Minibinder design against an Alphaproteobacteria ester cyclase

The surface that the binder covers on this ester cyclase from Alphaproteobacteria is a largely nonpolar stretch of beta strands, bordered by loops and a helix. The binder is an 83-residue protein with one strand and three helices. Every complex described here is a computer model, and every binding outcome is a prediction drawn from those models, not a measurement.

Target sequence: MVAQTGAAGPSVKAADSEKAEANLARFERLDFEAWNKRDWDLFRQLHGESVIVGGFGQHTENVEDHVAWAQAFLTQNPDNQIEAHPIRIGAGDWTAVTGVFNDGSTMATIARWENGQVVEEYLFQLVTGR

Starting binder sequence: QENKIVAYVDDDVSPEDVQVAALLLIAALSKFLEEAGLDEESAEVFSEMIEILKALAENAGDPEIIRRLAEEFKEEIFEEEEQ

Predicted starting complex, target first:
């Protein structure tokens, strides 16, 4: 079932969506491997050197500042984990993914990719009453 | 290389959780469209993503649930669509 599992589908979908599917898979690794396991080598590898990141209380314009921000955030929130991506959508060089954190909060990440690396990333946090 | 849209929904997500996630993405993409100054091609891609997300939310649950969740997301998600 192509649309449900994230696996590459029949010929039409694979021919039309290869880049977007690869970038969606990379964002899965960014959140579930790099972020969740504090793998800063992988985290850095998945971002362009001059990546622009905005939102969620940050604005950084290079990968080292983004790494420093992430390390500081996780020092203040050491139990933080991303638990799920309920919806992932991709088109061209863009991905848009919903993430659910272990504290119940939800965030949307809109990212633009070049050569398998995030070069622009925009974070939108929804804080809701239960 | 063609610009086709790919969408995936987590198999473990209830219909209500799909609606919440879709509404959040619609809100985020809509706000980004208003603020980012995207070129015409990119803006069209985002508009198409929003249409797909609206369809996902609609098929996953009751329209009344969609309206209640939109109130929690500050209704700007669906600005003037009820006209």
């Amino acid at each position: 079932m192509v649309a449900q599992t994230g696996a590459a589908g029949p010929s039409v979908k694979a021919a039309d969506s290869e880049k977007a599917e690869a970038n969606l898979a990379r964002f899965e690794r960014l959140d579930f491997e790099a972020w969740n396991k504090r793998d800063w080598d992988l985290f850095r590898q998945l971002h362009g050197e001059s990546v622009i990141v905005g939102g969620f209380g940050q604005h950084t314009e290079n990968v080292e500042d983004h790494v420093a921000w992430a390390q500081a955030f996780l020092t203040q929130n050491p139990d933080n984990q991303i638990e799920a991506h309920p919806i992932r959508i991709g088109a061209g060089d863009w991905t848009a993914v919903t993430g659910v954190f272990n504290d119940g909060s939800t965030m949307a990440t809109i990212a633009r990719w070049e050569n398998g690396q995030v070069v622009e990333e925009y974070l939108f946090q929804l804080v809701t009453g239960r | 290389q063609e610009n086709k849209i790919v969408a995936y929904v987590d198999d473990d997500v209830s219909p209500e959780d799909v609606q919440v996630a879709a509404l959040l993405l619609i809100a985020a993409l809509s706000k980004f469209l208003e603020e980012a100054g995207l070129d015409e091609e990119s803006a069209e891609v985002f508009s198409e993503m929003i249409e797909i997300l609206k369809a996902l939310a609609e098929n996953a649950g009751d329209p009344e649930i969609i309206r209640r969740l939109a109130e929690e997301f500050k209704e700007e998600i669906f600005e003037e669509e009820e006209q």

At the start, the binder's strand pairs with the target's backbone through hydrogen bonds from V6 to target G90 and from Y8 to target R88. Its first helix lies across the target's strands, and its second covers target I87, I89, A91 and W94. Each step applies a few swaps to the best binder so far, called the parent sequence, and is compared with it. Swap positions always refer to the binder.

Step 1 swaps L to M at position 24, L to K at position 25 and F to V at position 32, and computed binding goes down. All three sit in the first helix. M24 loses target T106, and the smaller V32 no longer reaches target W94 or I110. K25 hydrogen bonds to target T98 and the I87 backbone, but brings a charge into a greasy site, which may cost more than those bonds return. The binder shifts, and the parent sequence is kept.

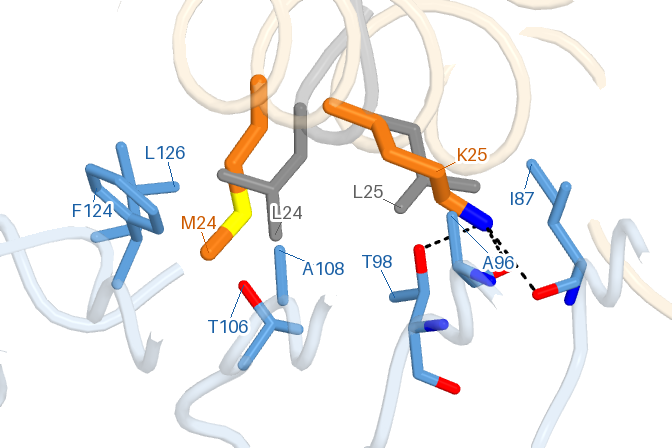
L to M at position 24 and L to K at position 25 near target I87, A96, T98 and A108, with old side chains gray, new ones orange and target residues blue. In every panel, a dashed line is a polar contact in that particular model; the discussion ignores those that don't recur across predictions.

With A to P at position 28 and S to D at position 42, step 2 sends computed binding down. P28 adds target I110 to its contact with F124, and D42, in the second helix, hydrogen bonds to target W94. Proline lacks the backbone NH that a helix needs, however, so distortion of the first helix may outweigh these gains. Binder L38 also loses target W94. Neither swap is retained.

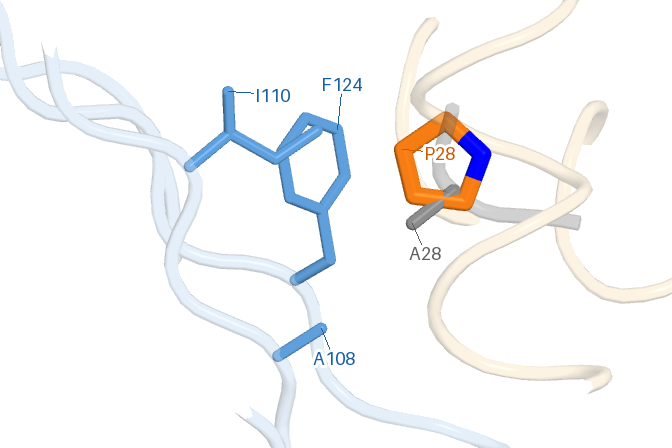
A to P at position 28, with target A108, I110 and F124.

Step 3 combines K to I at position 4, D to I at position 10 and D to Y at position 11. Computed binding goes down sharply. Among these loop residues, I4 meets target S17, I10 keeps the backbone hydrogen bond to target P86, and Y11 finds no lasting partner. The contacts hardly explain such a loss, though replacing three charges with hydrophobic groups may unsettle the loops. The swaps are dropped.

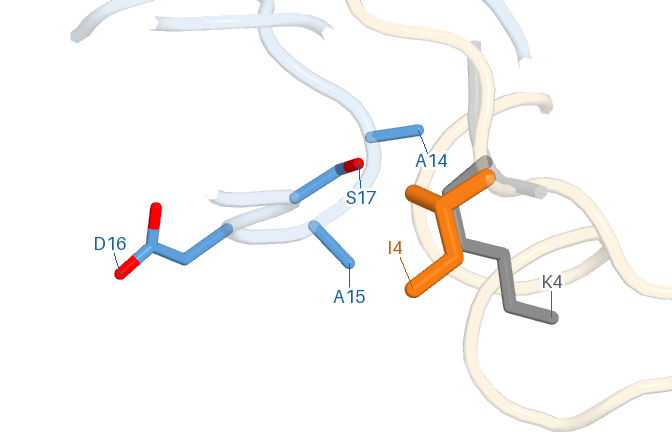
K to I at position 4, beside target A14, A15, D16 and S17.

In step 4, D to T at position 10 and F to H at position 46 take computed binding far down, and the parent sequence stays. D10 had lain against target P86, and F46 against target W94 and I110. The model cannot place the new binder reliably, so its contacts are unknown. A polar histidine plausibly suits that hydrophobic patch less well than phenylalanine.

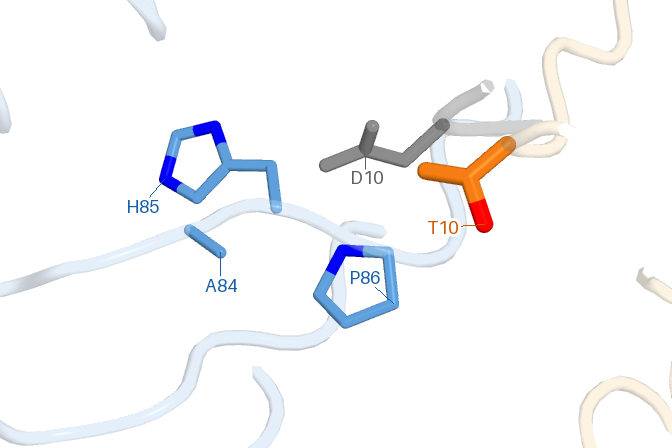
D to T at position 10, with target A84, H85 and P86.

Step 5 makes V to N at position 9, A to L at position 28 and F to L at position 73. Computed binding goes down steeply, so none carries forward. N9 gives up the valine's faint contact with target P86, and position 73 is off the interface before and after. L28 meets target F124 as alanine did, but its bulk may push the first helix away. Consistent with that, the binder moves and its L24 loses target T106.

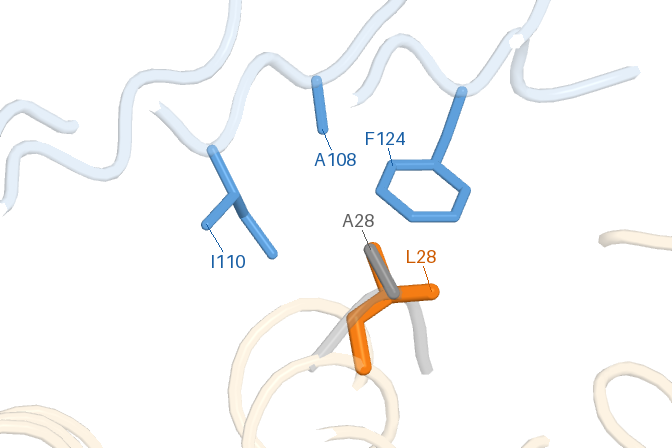
A to L at position 28, near target A108, I110 and F124.

Step 6 brings E to K at position 2 and A to S at position 21, and computed binding goes up. E2, in the opening loop, had sat close to the like charge of target D16. K2 removes that repulsion while only grazing D16. In the first helix, S21 stays against target I87 and T98 and adds a hydrogen bond to T98 for very little extra bulk. Either change could account for the gain, and both enter the parent sequence.

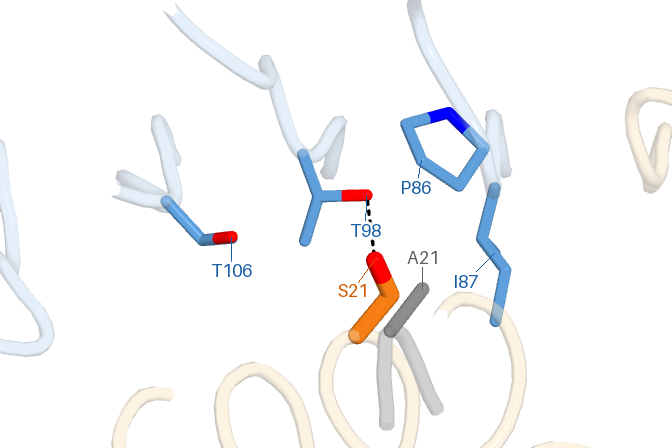
A to S at position 21, among target P86, I87, T98 and T106.

For step 7, A to S at position 22 and L to I at position 25, computed binding goes down. Position 22 only brushes target I87 either way. I25 keeps target I87, A96 and T98 but loses A108, suggesting that a side chain branched near the backbone fits less well than leucine. The parent sequence is unchanged.

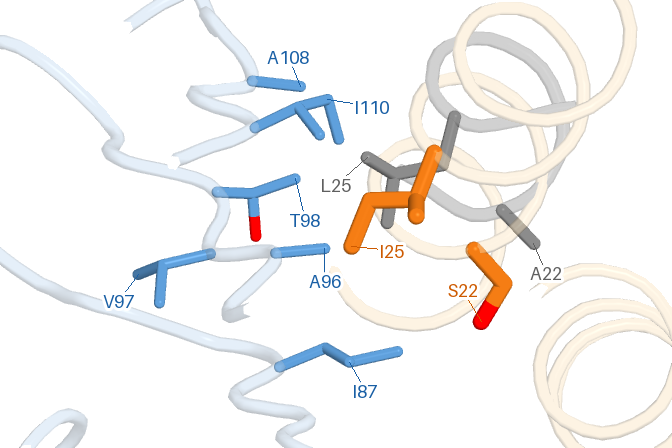
L to I at position 25 and A to S at position 22, with target I87, A96, T98 and A108.

Computed binding goes up in step 8, with D to N at position 10 and V to I at position 45. N10 keeps the backbone bond to target P86 and adds a hydrogen bond to the backbone of target H85. Its amide can donate a hydrogen bond, which aspartate's carboxylate cannot. I45, in the second helix, rests on target A91 as valine did, with slightly more nonpolar surface. Both swaps carry forward.

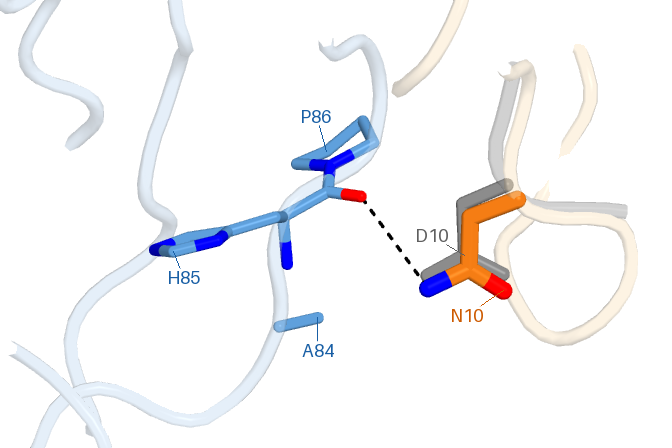
D to N at position 10, beside target A84, H85 and P86.

Step 9 swaps N to D at position 10 and L to F at position 24, and computed binding goes down. D10 gives up the bond to target H85. F24 extends to target F124 and Q125, but binder V18 loses target I87 and binder L25 loses target A108. The ring may gain its own contacts at the expense of neighbors in the helix. Both swaps are discarded.

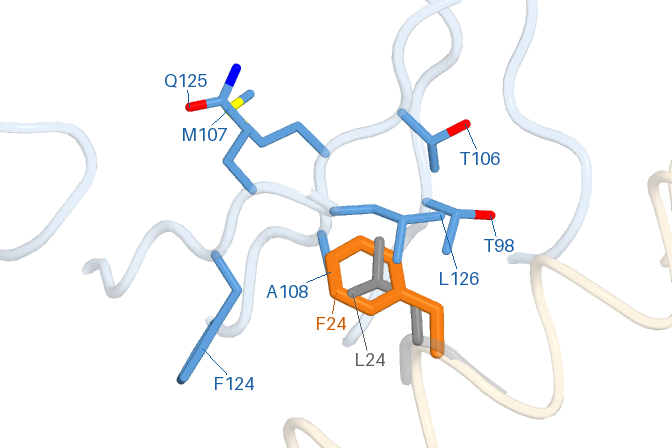
L to F at position 24, with target T106, M107, A108, F124 and Q125.

Step 10 pairs V to F at position 9 with I to E at position 45. Computed binding goes down, leaving the parent sequence in place. F9 reaches from the strand to target I87, while E45 still lies on target A91. A carboxylate is probably a poor partner for that methyl group, although the bulky ring could also be responsible.

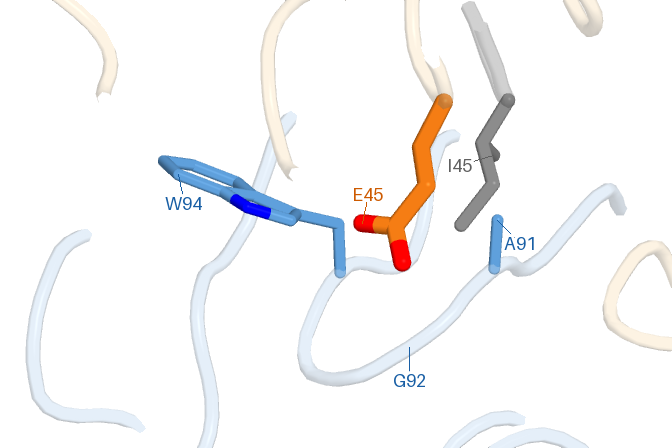
I to E at position 45, near target A91, G92 and W94.

In step 11, K to E at position 31, S to A at position 42 and F to Y at position 46 move computed binding down. The shorter E31 scarcely reaches target F124, where lysine had rested. A42 lacks the hydroxyl with which S42, in this parent sequence, hydrogen bonds to target W94. Y46 keeps W94 but loses target I110. Each swap gives something up, and none is kept.

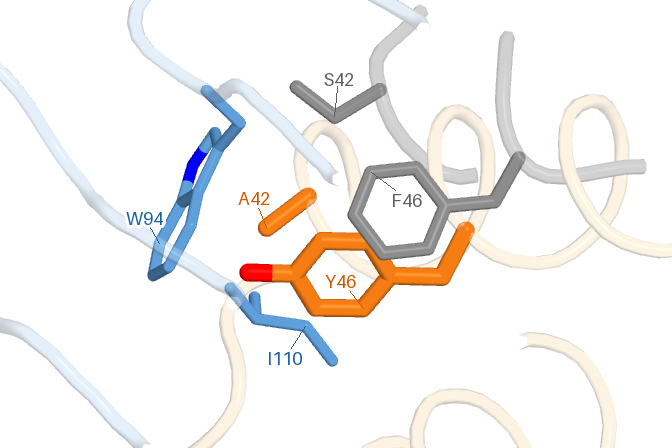
F to Y at position 46 and S to A at position 42, with target W94 and I110.

Step 12 introduces K to P at position 4, V to I at position 18 and E to P at position 79, and computed binding goes up. P4, like the lysine, only skims the target, and position 79 makes no lasting contact. Prolines may help by stiffening these loops. In the first helix, I18 meets target P86 where valine met I87, and binder V20 gains target T106. All three join the parent sequence, with their separate contributions unknown.

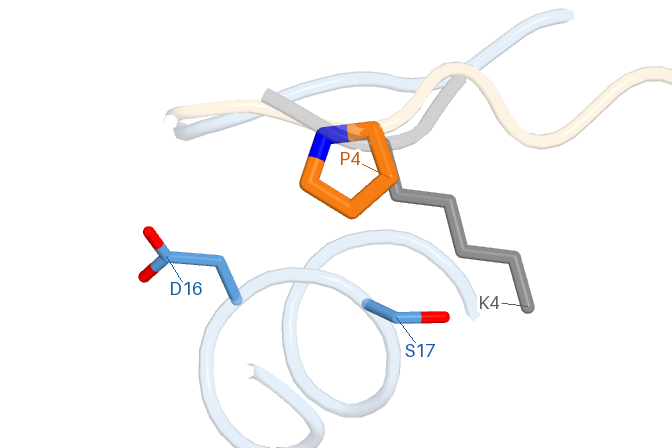
K to P at position 4, beside target D16 and S17.

With N to Q at position 10 and L to D at position 69, step 13 leaves computed binding about level. Q10 is also an amide and preserves the hydrogen bonds to target H85 and P86. D69, in the third helix, loses leucine's contact with target L126, which therefore seems to matter little. The parent sequence is retained.

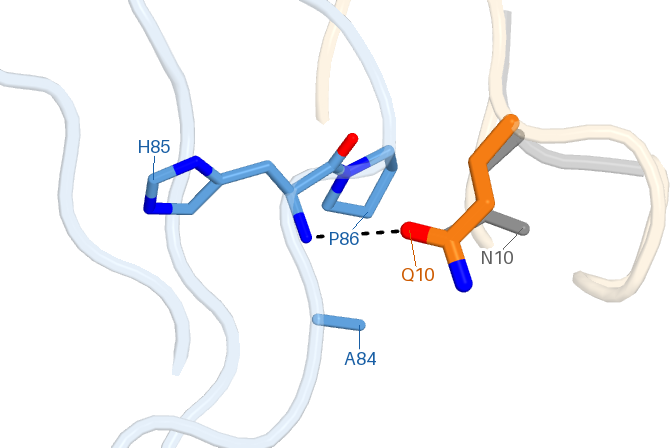
N to Q at position 10, with target A84, H85 and P86.

Step 14 makes L to F at position 24 and E to F at position 81. Computed binding goes down, and neither is adopted. F81, in the tail, finds target F124, which glutamate did not reach. F24 again spreads to target F124 and Q125, and again binder L25 loses target A108. This time N10 is intact, which strengthens the suspicion that the ring is too large for position 24.

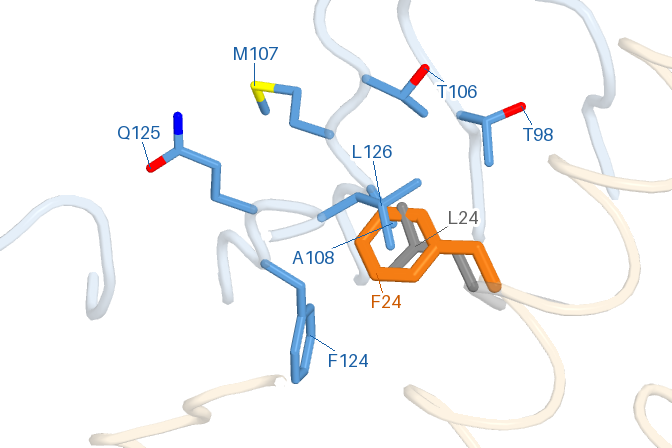
L to F at position 24, among target T98, T106, A108, F124 and L126.

Computed binding holds roughly steady in step 15, with L to E at position 69 and F to S at position 73. Both old residues touched target L126, and neither polar replacement stays in contact with the target. The third helix thus appears peripheral to the interface. The parent sequence remains as it was.

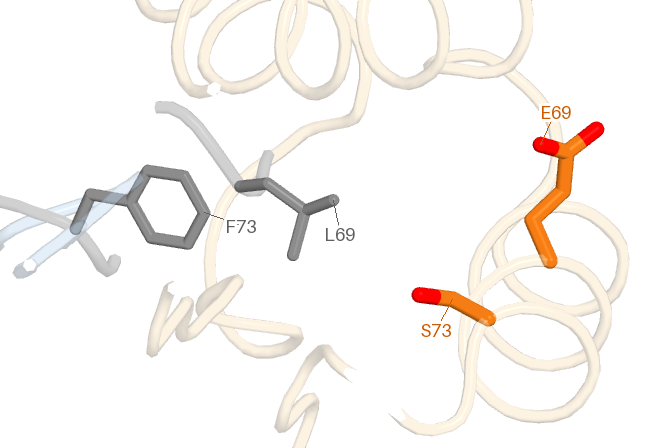
L to E at position 69 and F to S at position 73, with the old binder overlaid on the new pose and no target residue near enough to draw.

Step 16 swaps V to I at position 6 and L to P at position 25, and computed binding goes down a long way. I6 keeps the strand's bond to target G90 and trades target E21 for S17. P25 retains only target A108, abandoning I87, A96 and T98, and the side chain of binder S21 loses its bond to T98. An emptied hydrophobic site and a disturbed helix are the likely causes. The swaps are set aside.

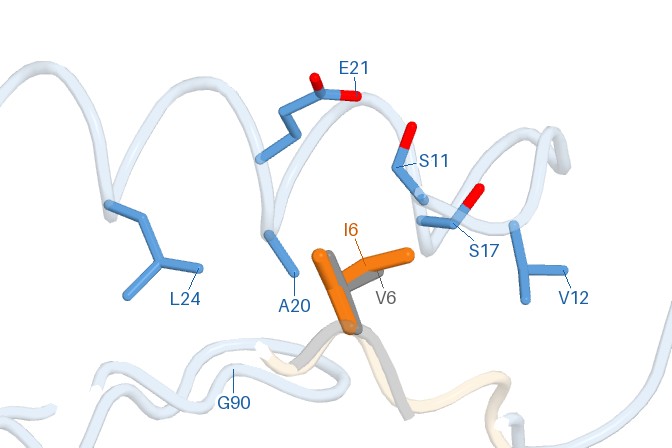
V to I at position 6, with target S17, A20, E21, L24 and G90.

Step 17 combines V to D at position 9 with S to H at position 21. Computed binding goes down sharply, so both are dropped. D9 brushes target P86 as valine did, but aspartate favors strands much less. H21 still hydrogen bonds to target T98 and also reaches T106. Its ring may act as a wedge, since the binder moves, V20 and L24 lose target T106, and N10 loses its bond to target H85.

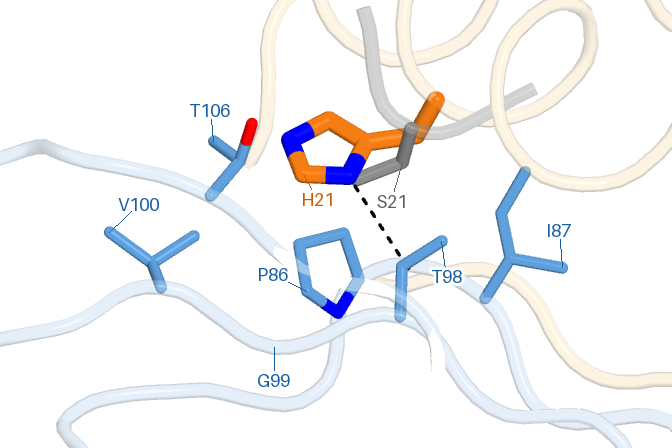
S to H at position 21, near target P86, I87, T98 and T106.

In step 18, N to D at position 10, A to Q at position 28 and I to E at position 65 bring computed binding down. D10 again forfeits the bond to target H85. Q28 touches target F124 as alanine did, adding polar bulk without a new partner, and position 65 stays clear of the target. The parent sequence stands.

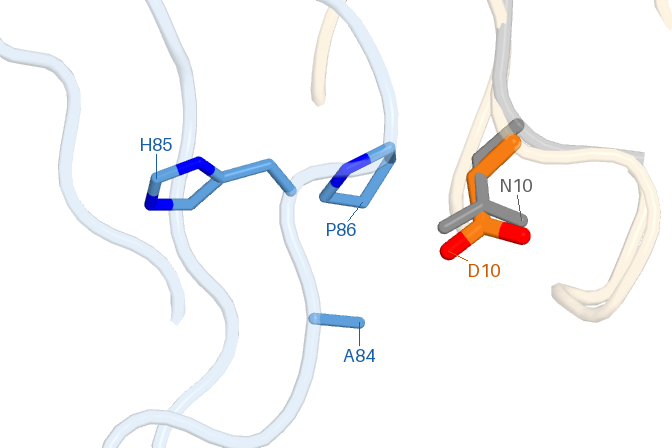
N to D at position 10, beside target A84, H85 and P86.

Step 19 makes L to K at position 25, I to F at position 45 and L to V at position 53, and computed binding goes down steeply. K25 again hydrogen bonds to target T98 and the I87 backbone, while losing A96 and A108. F45 extends from target A91 to G92, and the shorter V53 loses target I87 and nearly leaves I89. Poorer hydrophobic coverage probably contributes. The binder shifts, and the swaps are not kept.

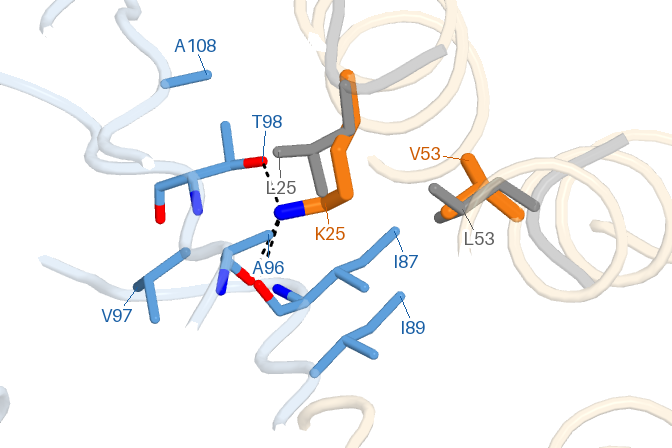
L to K at position 25 and L to V at position 53, with target I87, I89, A96, T98 and A108.

The best design overall is the one from step 12, which carries K2, P4, N10, I18, S21, I45 and P79. Its computed binding is far above that of the starting binder, and its interface is modeled with confidence.

Final binder sequence: QKNPIVAYVNDDVSPEDIQVSALLLIAALSKFLEEAGLDEESAEIFSEMIEILKALAENAGDPEIIRRLAEEFKEEIFPEEEQ

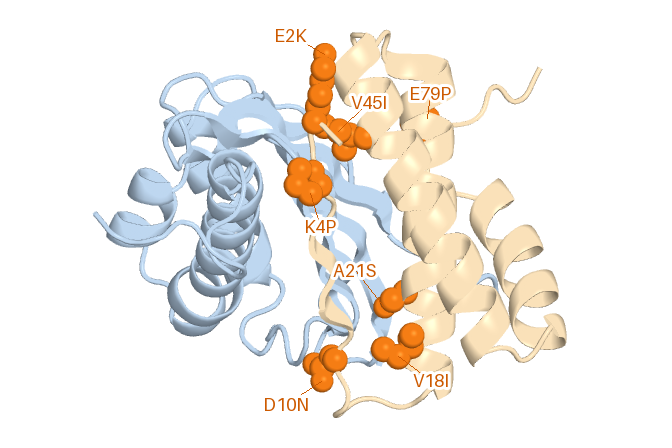
The whole final complex, with the target pale blue, the binder pale orange and side chains that differ from the start as orange spheres.

For this target, the predictions favor a paired strand backed by closely fitting hydrophobic helices. Binder V6 and Y8 supply the backbone pairing, followed by an amide, N or Q, at position 10 to bond with target H85. The first helix does best with a small hydroxyl at position 21 facing target T98, leucines at 24 and 25 over target T106, A108, I87 and A96, and alanine at 28 against target F124. Binder F32, S42 and F46 surround target W94, while I45, M49 and L53 provide nonpolar cover for target A91, I89 and I87. Positions 69 and 73 tolerate polar residues.

The predictions disfavor proline within the first helix, larger side chains at binder positions 21, 24 and 28, charges at 25 and 45, and an acid near target D16. Because the swaps come in groups, these preferences are inferences, best supported where several variants agree, as at positions 10, 24, 25 and 28.